Stepwise changes to a nanobody against a PAS domain-containing protein

The target is a PAS domain-containing protein from Fluviispira sanaruensis, and the binder is a nanobody; residues are numbered sequentially along each chain shown.

Target sequence: MMDIIMILSNINNYFDFKEIHTLCPFGQNDMFSIVNILSEVLFASEGLKNFLGITDEEIIGKSSYDFTLQVENHEISETHGKLITEIGIVTKIKFRLIHKSGELFWVESTAKSFTQKNSEDTMFFCLMKQIHCF

Starting binder sequence: QVQLQESGGGLVQAGGSLRLSCAASGRTFSRYGMGWFRQAPGKEREFVAAVFSPLGFSYNADSVKGRFTISRDNAKNTVSLQMNSLKPEDTAVYYCAAATTRRPVRELFDYWGQGTQVTVSS

Predicted complex (target, then binder):
């Protein structure tokens, strides 16, 4: 099972997110994103973009809430709040992502806040896997 | 580069309500996460509520969930805390705070108001 804490210790060494996939033991299908505290997307993995049928131009700089089902956004925002107010925790939450076609997919997101070493910016790392909620 | 001024504190009976307001001066208010903290005498400052999303989604501490509501008005550069069903243990100095994306997580809230006293009598 992936250890998000171990992954983040490696990510802090990068100035440029384009190199994240070379450091982390992620496959081409692994789905993750990095967002700032305002939920603006700073990075989206190839796996996530393929899963949603989108490009960097369509997701980078956008609100992450553009890609989640609105009814669940309150719960998502609460987990982001906990990541800032309860320093050091890892959160897990289930919600639906919206594909470019409009189709909905359940995911489980595991997230942690981190401070990027060189910029000092606080960000959220969000690792997602598709699930089937019945 | 943001200055924060709280208002609306005072004395209120248990079960009553107060609305705190925080006026922010400065440009780019929408680029800040906004929050309320409180500190009772002899205790450490504690988190009360925050709103980070420009869409107004919020997070409340468990101790105030269901009783307090944080809201922000980006056009007026204000953040408010509606406090209902107040209890004596809510007595504290309440501080408005602002967070930027440019800070380490342990120092995320780096702009603070002067505080406003809330006293809840039994």
């Amino acid at each position: 099972m992936m250890d998000i804490i171990m992954i983040l210790s490696n990510i802090n060494n990068y100035f440029d997110f384009k190199e994240i996939h070379t450091l982390c033991p992620f496959g081409q299908n692994d789905m993750f994103s990095i967002v700032n505290i305002l939920s603006e997307v700073l990075f989206a993995s190839e796996g996530l973009k393929n899963f949603l049928g989108i490009t960097d131009e369509e997701i980078i700089g956008k609100s992450s809430y553009d890609f989640t089902l609105q009814v669940e956004n309150h719960e998502i925002s609460e987990t982001h709040g906990k990541l800032i107010t309860e320093i050091g925790i890892v959160t897990k939450i289930k919600f639906r992502l919206i594909h470019k076609s409009g189709e909905l997919f359940w995911v489980e997101s595991t997230a942690k806040s981190f401070t990027q070493k060189n910029s000092e910016d606080t960000m959220f790392f969000c690792l997602m896997k598709q699930i089937h909620c019945f | 580069q943001v200055q924060l001024q709280e208002s609306g504190g005072g004395l209120v009976q248990a079960g009553g309500s107060l609305r705190l307001s925080c006026a922010a001066s400065g440009r780019t208010f929408s680029r800040y996460g906004m929050g309320w903290f409180r500190q009772a005498p002899g205790k450490e400052r504690e988190f009360v509520a925050a709103v980070f999303s420009p869409l107004g989604f919020s997070y409340n501490a468990d101790s105030v969930k269901g009783r307090f509501t944080i809201s922000r008005d980006n056009a007026k550069n204000t953040v408010s805390l509606q406090m209902n069903s107040l209890k004596p243990e809510d007595t504290a100095v309440y501080y408005c705070a602002a967070a930027t994306t440019r800070r380490p997580v342990r120092e995320l809230f780096d702009y603070w108001g002067q505080g406003t006293q809330v006293t809840v009598s039994s």

Every structure, contact and binding outcome below is a computed prediction of interface quality, and none has been tested by experiment.

The first step made two changes to the starting binder, which served as the first reference: F57->V in CDR2 and P104->H in CDR3. F57 had rested against the target's Y65, N73 and S77, while P104 had touched the target's T115 and E120. F57->V with P104->H: binding was predicted to deteriorate versus the reference, so neither change was kept. The model could not place either new side chain with confidence. Valine is smaller than phenylalanine and has no aromatic ring, which may have cost contact at 57, but the two changes came together and the blame cannot be divided.

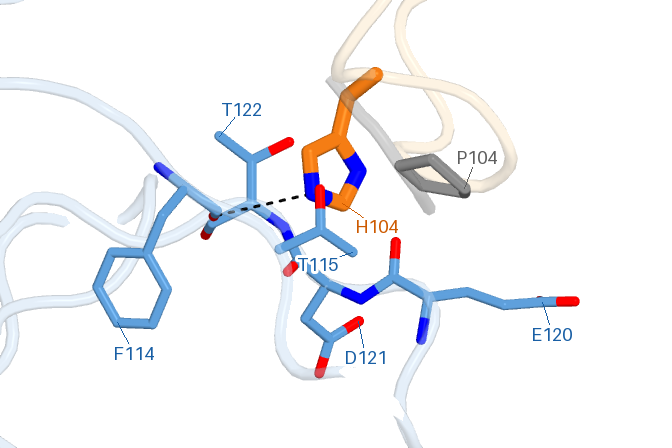
Close-up of P104->H, with the old binder side chain in gray, the new one in orange and target residues including T115 and E120 in blue. Here and below, any dashes link polar atoms that lie close in one sampled model; the discussion ignores those that don't recur across predictions.

The second step changed R102->L in CDR3. In the reference, R102 only grazed two acidic target residues, E120 and D121. Carrying R102->L, the binder was predicted to bind worse than the reference, and the change was dropped. The leucine had no reliable position in the model. A likely reason is charge: arginine is positive and suits an acidic patch, while leucine offers it nothing.

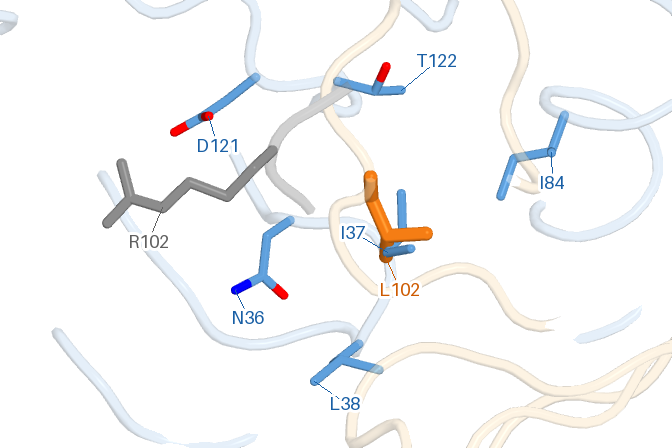
Close-up of R102->L, with the variant laid onto the earlier design's pose, near the target's D121 and T122.

The third step changed V105->I, also in CDR3. V105 had sat against the target's I87 and T122, and its backbone had hydrogen-bonded to T115 and T122. Predicted binding to the target after V105->I was much improved, and the change was carried into a new reference. I105 kept the contacts with I87 and T122 and the backbone bond to T122, but not the one to T115. Nearby, the binder's T101 moved from the target's I37 to L38 and lost its backbone pairing with T122. The contact list therefore does not show where so large a gain came from; the extra greasy bulk of isoleucine beside I87 may have helped.

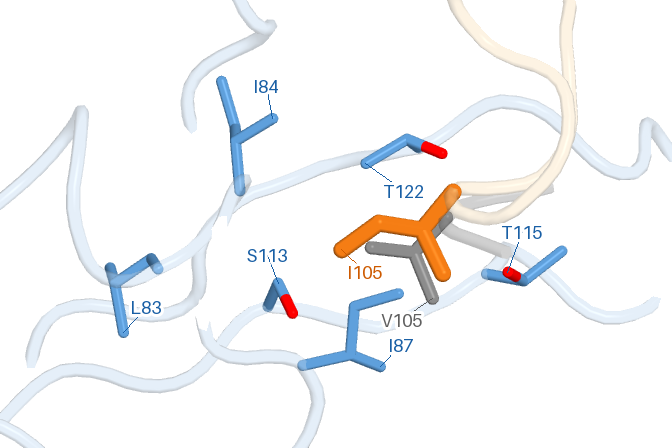
Close-up of V105->I beside the target's I84, I87 and T122.

The fourth step changed Y59->S in CDR2. Y59 had lain against the target's E78, G81, K82 and T85, with a hydrogen bond to T85. With Y59->S in place, the binder was predicted to bind the target far less readily, and the reference stood. S59 reached only G81, although T101 regained its contact with I37. Serine is much smaller than tyrosine, which probably explains the lost contacts.

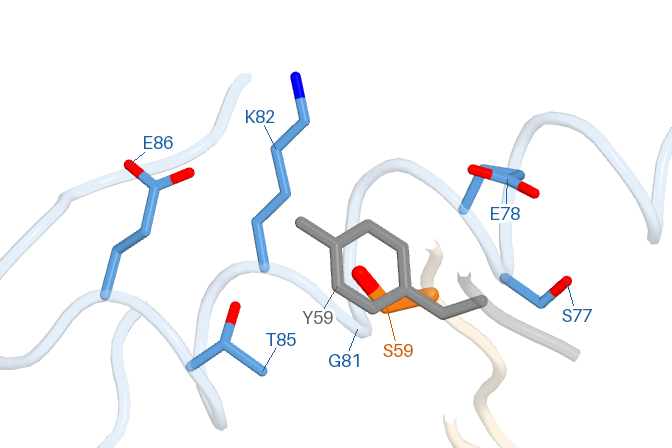
Close-up of Y59->S, with the target's E78, G81, K82 and T85.

The fifth step returned to CDR3 with R102->M. In the current reference, R102 formed a salt bridge with the target's D121. As a result of R102->M, predicted affinity decreased sharply, and the change was not kept. The methionine could not be positioned reliably. Like leucine before it, methionine is uncharged and cannot form that salt bridge, which is the likeliest reason.

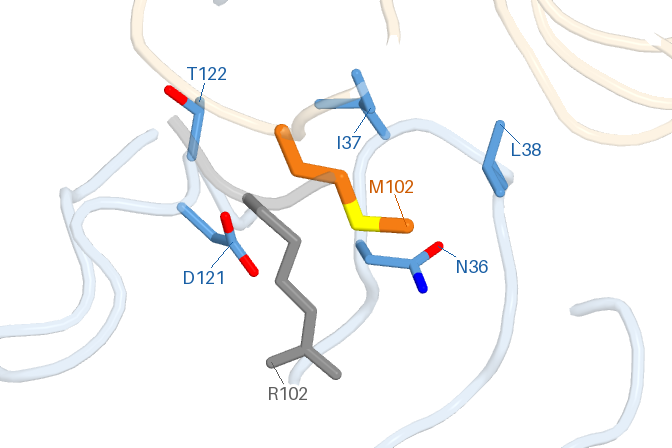
Close-up of R102->M near the target's D121 and T122.

The sixth step changed I105->Y, at the position already altered once in CDR3. I105 touched the target's I87 and T122, and its backbone hydrogen-bonded to T122. As far as predicted binding to the target went, I105->Y was strongly detrimental, and I105 stayed. The model gave no trustworthy placement for the tyrosine. Its ring is larger than isoleucine's side chain and carries a polar hydroxyl, so it may have suited this greasy contact poorly.

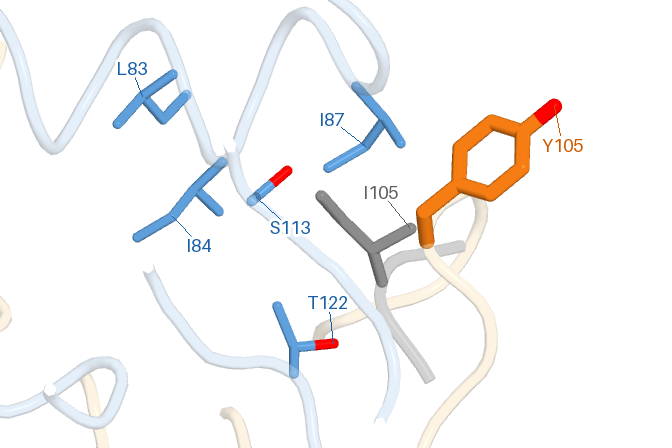
Close-up of I105->Y, with the target's I84, I87 and T122.

The seventh step changed R102->K. R102 still held its salt bridge with the target's D121. R102->K: binding was predicted to hold steady versus the reference, and since there was no gain, arginine remained. K102 made the same salt bridge to D121. Lysine is also positively charged, which fits the idea that charge is what matters here.

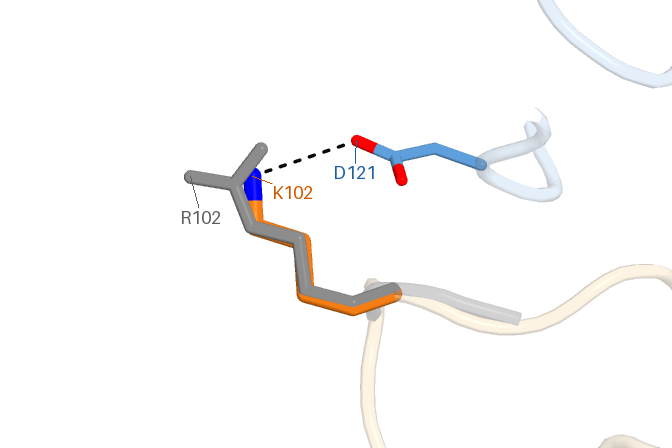
Close-up of R102->K facing the target's D121.

The eighth step changed P104->N in CDR3. P104 had only light contact with the target's T115, E120 and T122. Carrying P104->N, the binder was predicted to bind far worse than the reference, so proline was retained. N104 had no dependable pose. The contacts lost were too slight to account for so large a drop. Proline is more rigid than asparagine, and the loop may have depended on that, but the model does not show it.

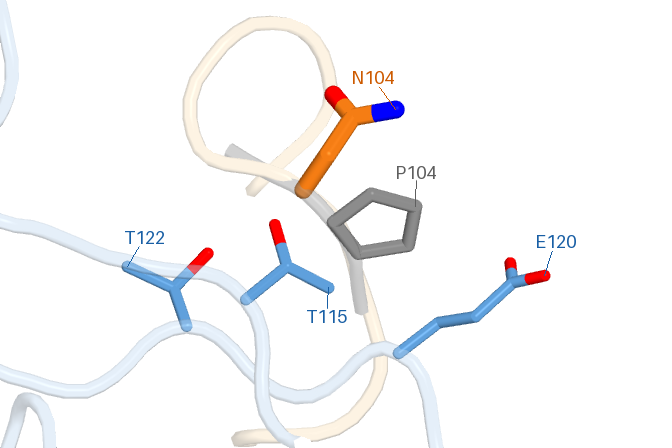
Close-up of P104->N, with the target's T115, E120 and T122.

The ninth step made two changes in CDR2, L55->K and F57->G. L55 had rested on the target's Y65, and F57 on Y65 and N73. Predicted binding to the target after L55->K and F57->G was improved, and both changes were carried into a new reference. K55 kept its contact with Y65 and added a salt bridge with D66. G57, with no side chain, made a backbone hydrogen bond to S77, while the neighboring S58 lost its own backbone bond to that residue. The pairing of positive lysine with negative D66 is a plausible source of the gain, but the changes were not tried separately.

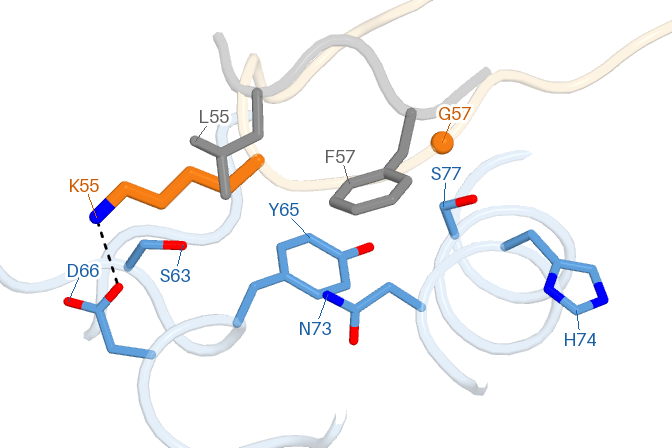
Close-up of L55->K and F57->G, with the target's Y65, D66, N73 and S77.

The tenth step changed G57->D at the position just altered. G57 touched the target only through its backbone hydrogen bond to S77. With G57->D in place, the binder was predicted to bind the target more readily, and the change was carried into a new reference. D57 kept the backbone bond and added both a hydrogen bond to H74 and contact with it. Around it, F52 moved from the target's I37 to G81, S53 met L38, and K55 met S63. Aspartate is polar and negatively charged, a reasonable partner for histidine, and that probably contributed.

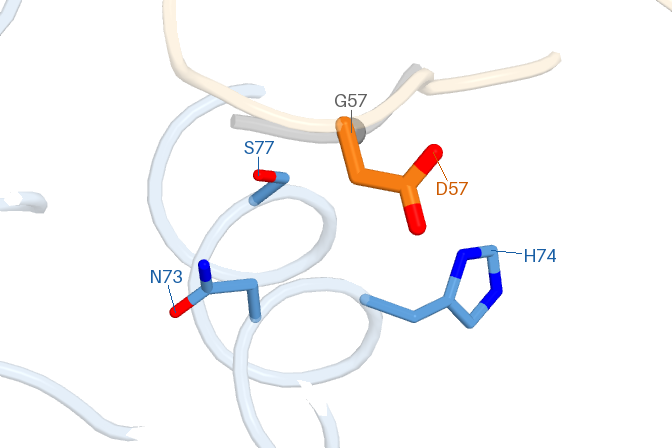
Close-up of G57->D, with the target's H74 and S77.

The eleventh step changed P104->L. P104 now rested on the target's E120. As a result of P104->L, predicted affinity decreased sharply, and the change was dropped. L104 turned up against I37 and T122 instead of E120. Meanwhile the binder's R103 lost its backbone hydrogen bonds with T122, and I105 lost contact with I84. Leucine did find greasy company, but its bulk may have disturbed the residues next to it.

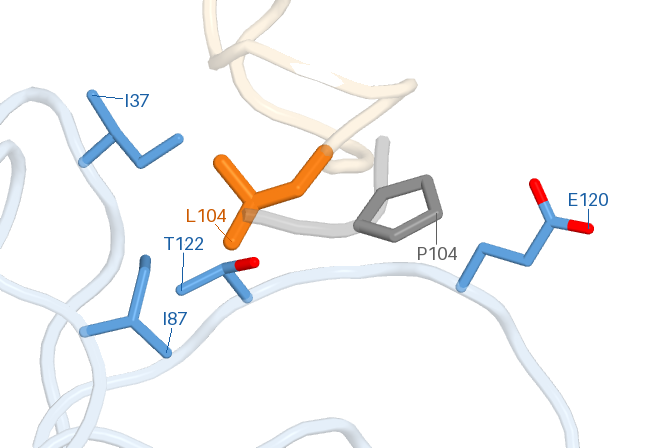
Close-up of P104->L, with the target's I37, E120 and T122.

The twelfth step changed two CDR3 residues, R103->K and I105->N. R103 had held the target's T122 through backbone hydrogen bonds, and I105 had sat against I84, I87 and T122, with a backbone bond to T122 as well. As far as predicted binding to the target went, R103->K with I105->N was strongly detrimental, and neither change was kept. K103 was left with only faint contact with E120, D121 and T122, and N105 had no lasting contact at all. R102 lost its salt bridge with D121, F52 its contact with G81, and L108 its contact with I37. Polar asparagine is a poor match for isoleucines, which may be part of the reason, though the two changes cannot be separated.

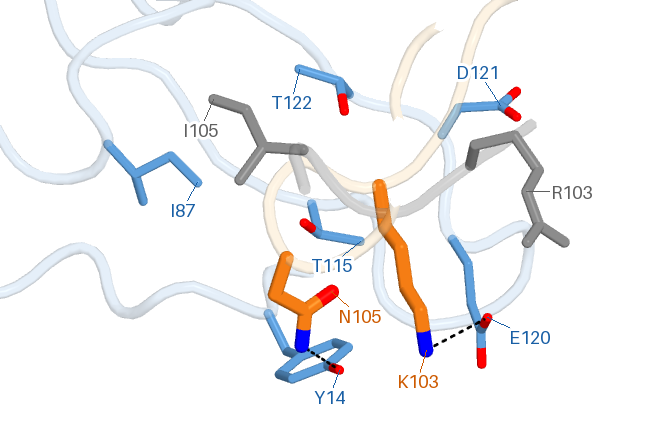
Close-up of R103->K and I105->N, with the old binder laid onto the new pose, near the target's I87, D121 and T122.

The thirteenth step moved to CDR1 with R31->P. R31 formed a salt bridge with the target's E40. R31->P: binding was predicted to deteriorate greatly versus the reference, and arginine stayed. The proline could not be placed with confidence. It has no charge to offer E40, so loss of the salt bridge is the likely cause.

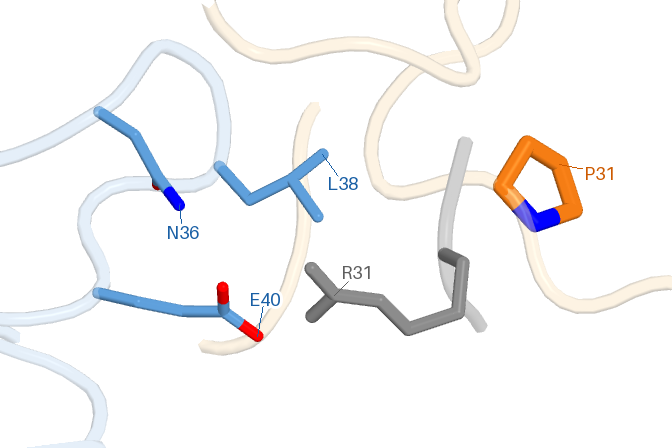
Close-up of R31->P, with the variant laid onto the earlier design's pose, near the target's E40.

The fourteenth step changed two neighbors in CDR2, S58->N and Y59->Q. S58 had lightly touched the target's H74, S77 and E78, while Y59 had covered E78, G81, K82 and T85 and hydrogen-bonded to T85. Carrying S58->N and Y59->Q, the binder was predicted to bind far worse than the reference, and both were dropped. N58 only brushed S77. Q59 kept G81 and gained a hydrogen bond from its side chain to the backbone of S77, but lost the rest. F52 moved back from G81 to I37, and S53 lost L38. Glutamine is polar but has no aromatic ring, so it may not have replaced tyrosine's broad contact; the share owed to N58 is unknown.

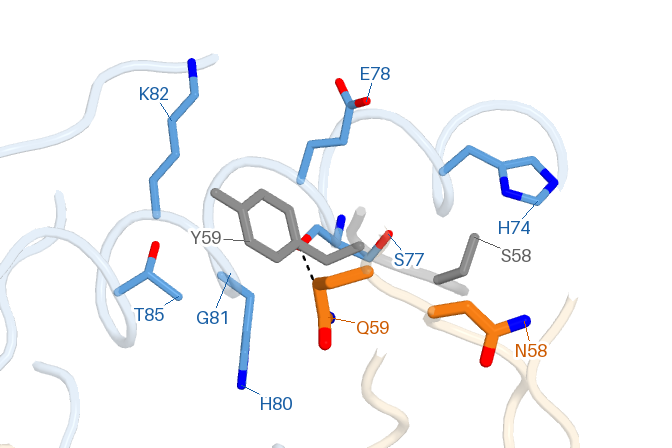
Close-up of S58->N and Y59->Q, with the target's S77, E78, G81 and T85.

The fifteenth step changed Y32->L in CDR1. Y32 had no more than a glancing contact with the target's L38. Predicted binding to the target after Y32->L was reduced, and the change was not carried forward. L32 met L38 just as faintly, while P104 lost its contact with E120. These contacts do not clearly explain the result, though the loss of an aromatic ring may have played a part.

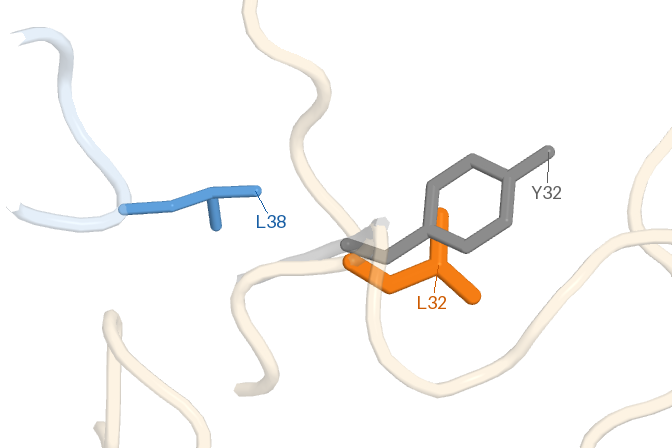
Close-up of Y32->L beside the target's L38.

The sixteenth step paired Y32->F in CDR1 with F52->L in CDR2. Y32 still grazed the target's L38, and F52 rested on G81 and I84. With Y32->F and F52->L in place, the binder was predicted to bind the target about as before, so the reference was left unchanged. F32 grazed L38 as tyrosine had, and L52 kept I84 while trading G81 for H80. K55 regained Y65, and L108 gained T122. Both replacements are greasy, and F32 is still aromatic, which may be why the pair was tolerated.

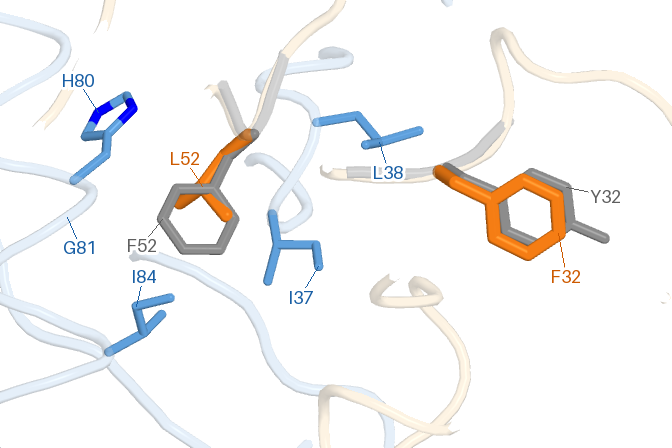
Close-up of Y32->F and F52->L, with the target's L38, H80, G81 and I84.

The seventeenth step changed S58->R in CDR2. S58 made only light contact with the target's H74, S77 and E78. As a result of S58->R, predicted affinity decreased, and serine stayed. R58 still brushed H74 and S77 but no longer E78. Arginine is far larger than serine and may have been awkward here, but the small shift in contacts does not settle it.

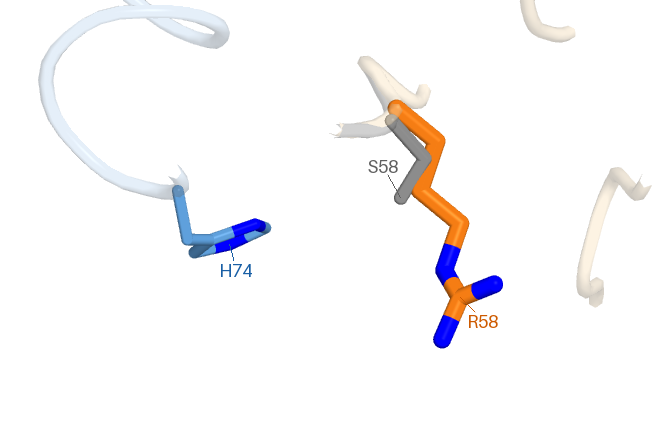
Close-up of S58->R near the target's H74.

The eighteenth step combined Y59->N in CDR2 with P104->K in CDR3. Y59 had covered the target's E78, G81, K82 and T85, with its hydrogen bond to T85, and P104 had rested on E120. As far as predicted binding to the target went, Y59->N with P104->K was strongly detrimental, and neither was kept. The model settled on no firm position for either new residue. Asparagine is smaller than tyrosine and lacks its ring, a likely part of the loss, but the pair leaves the shares unresolved.

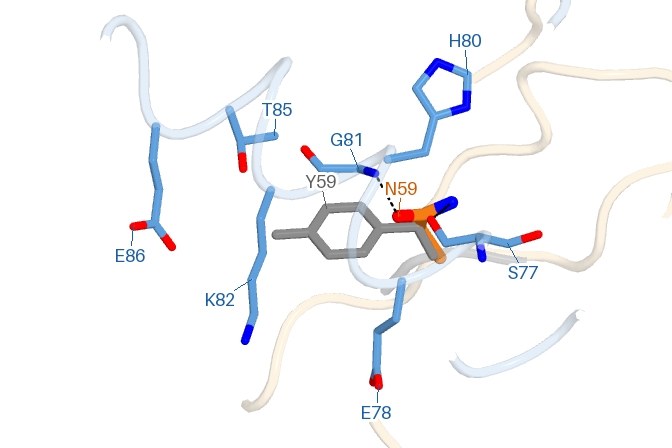
Close-up of Y59->N, with the target's E78, G81, K82 and T85.

That was the last step. The best design overall was the reference set at step ten, which differs from the starting binder by L55->K, F57->D and V105->I and is predicted to bind far better than it.

Final binder sequence: QVQLQESGGGLVQAGGSLRLSCAASGRTFSRYGMGWFRQAPGKEREFVAAVFSPKGDSYNADSVKGRFTISRDNAKNTVSLQMNSLKPEDTAVYYCAAATTRRPIRELFDYWGQGTQVTVSS

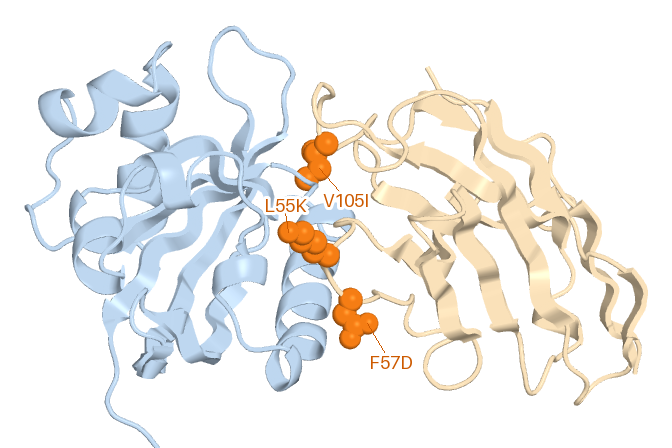
The whole final complex, with the target in pale blue, the binder in pale orange and the side chains that differ from the start as orange spheres.

What does this target want from a binder? The predictions favor positive charge where the target is acidic. At 102, arginine and lysine did equally well opposite D121, while leucine and methionine did worse. At 31, arginine opposite E40 outdid proline, the only alternative tried. Lysine at 55 pairs with D66, though it arrived together with a change at 57.

In CDR2, the predictions favor tyrosine at 59, against E78, G81, K82 and T85. Serine alone was much worse there, and glutamine and asparagine also fared badly, each alongside another change. Aspartate at 57, facing H74 and S77, was favored over glycine. Serine at 58 was better than arginine, and asparagine there was tried only in a losing pair.

In CDR3, position 105 favors a greasy, medium-sized side chain against I84, I87 and T122. Isoleucine beat valine and tyrosine, and asparagine failed in a pair. Proline at 104 is best left alone: asparagine and leucine were each much worse, and histidine and lysine fell in losing pairs, though contacts alone do not say why. R103 holds T122 through its backbone, but its side chain was never tested by itself.

Leucine at 32 was unfavorable, whereas phenylalanine there was tolerated alongside leucine at 52. The things to avoid, then, are uncharged residues at 31 and 102, small or non-aromatic ones at 59, and polar or oversized ones at 105. F47, K65, T101, R106 and L108 also touch the target in the final model, but they were never changed, so their importance remains open.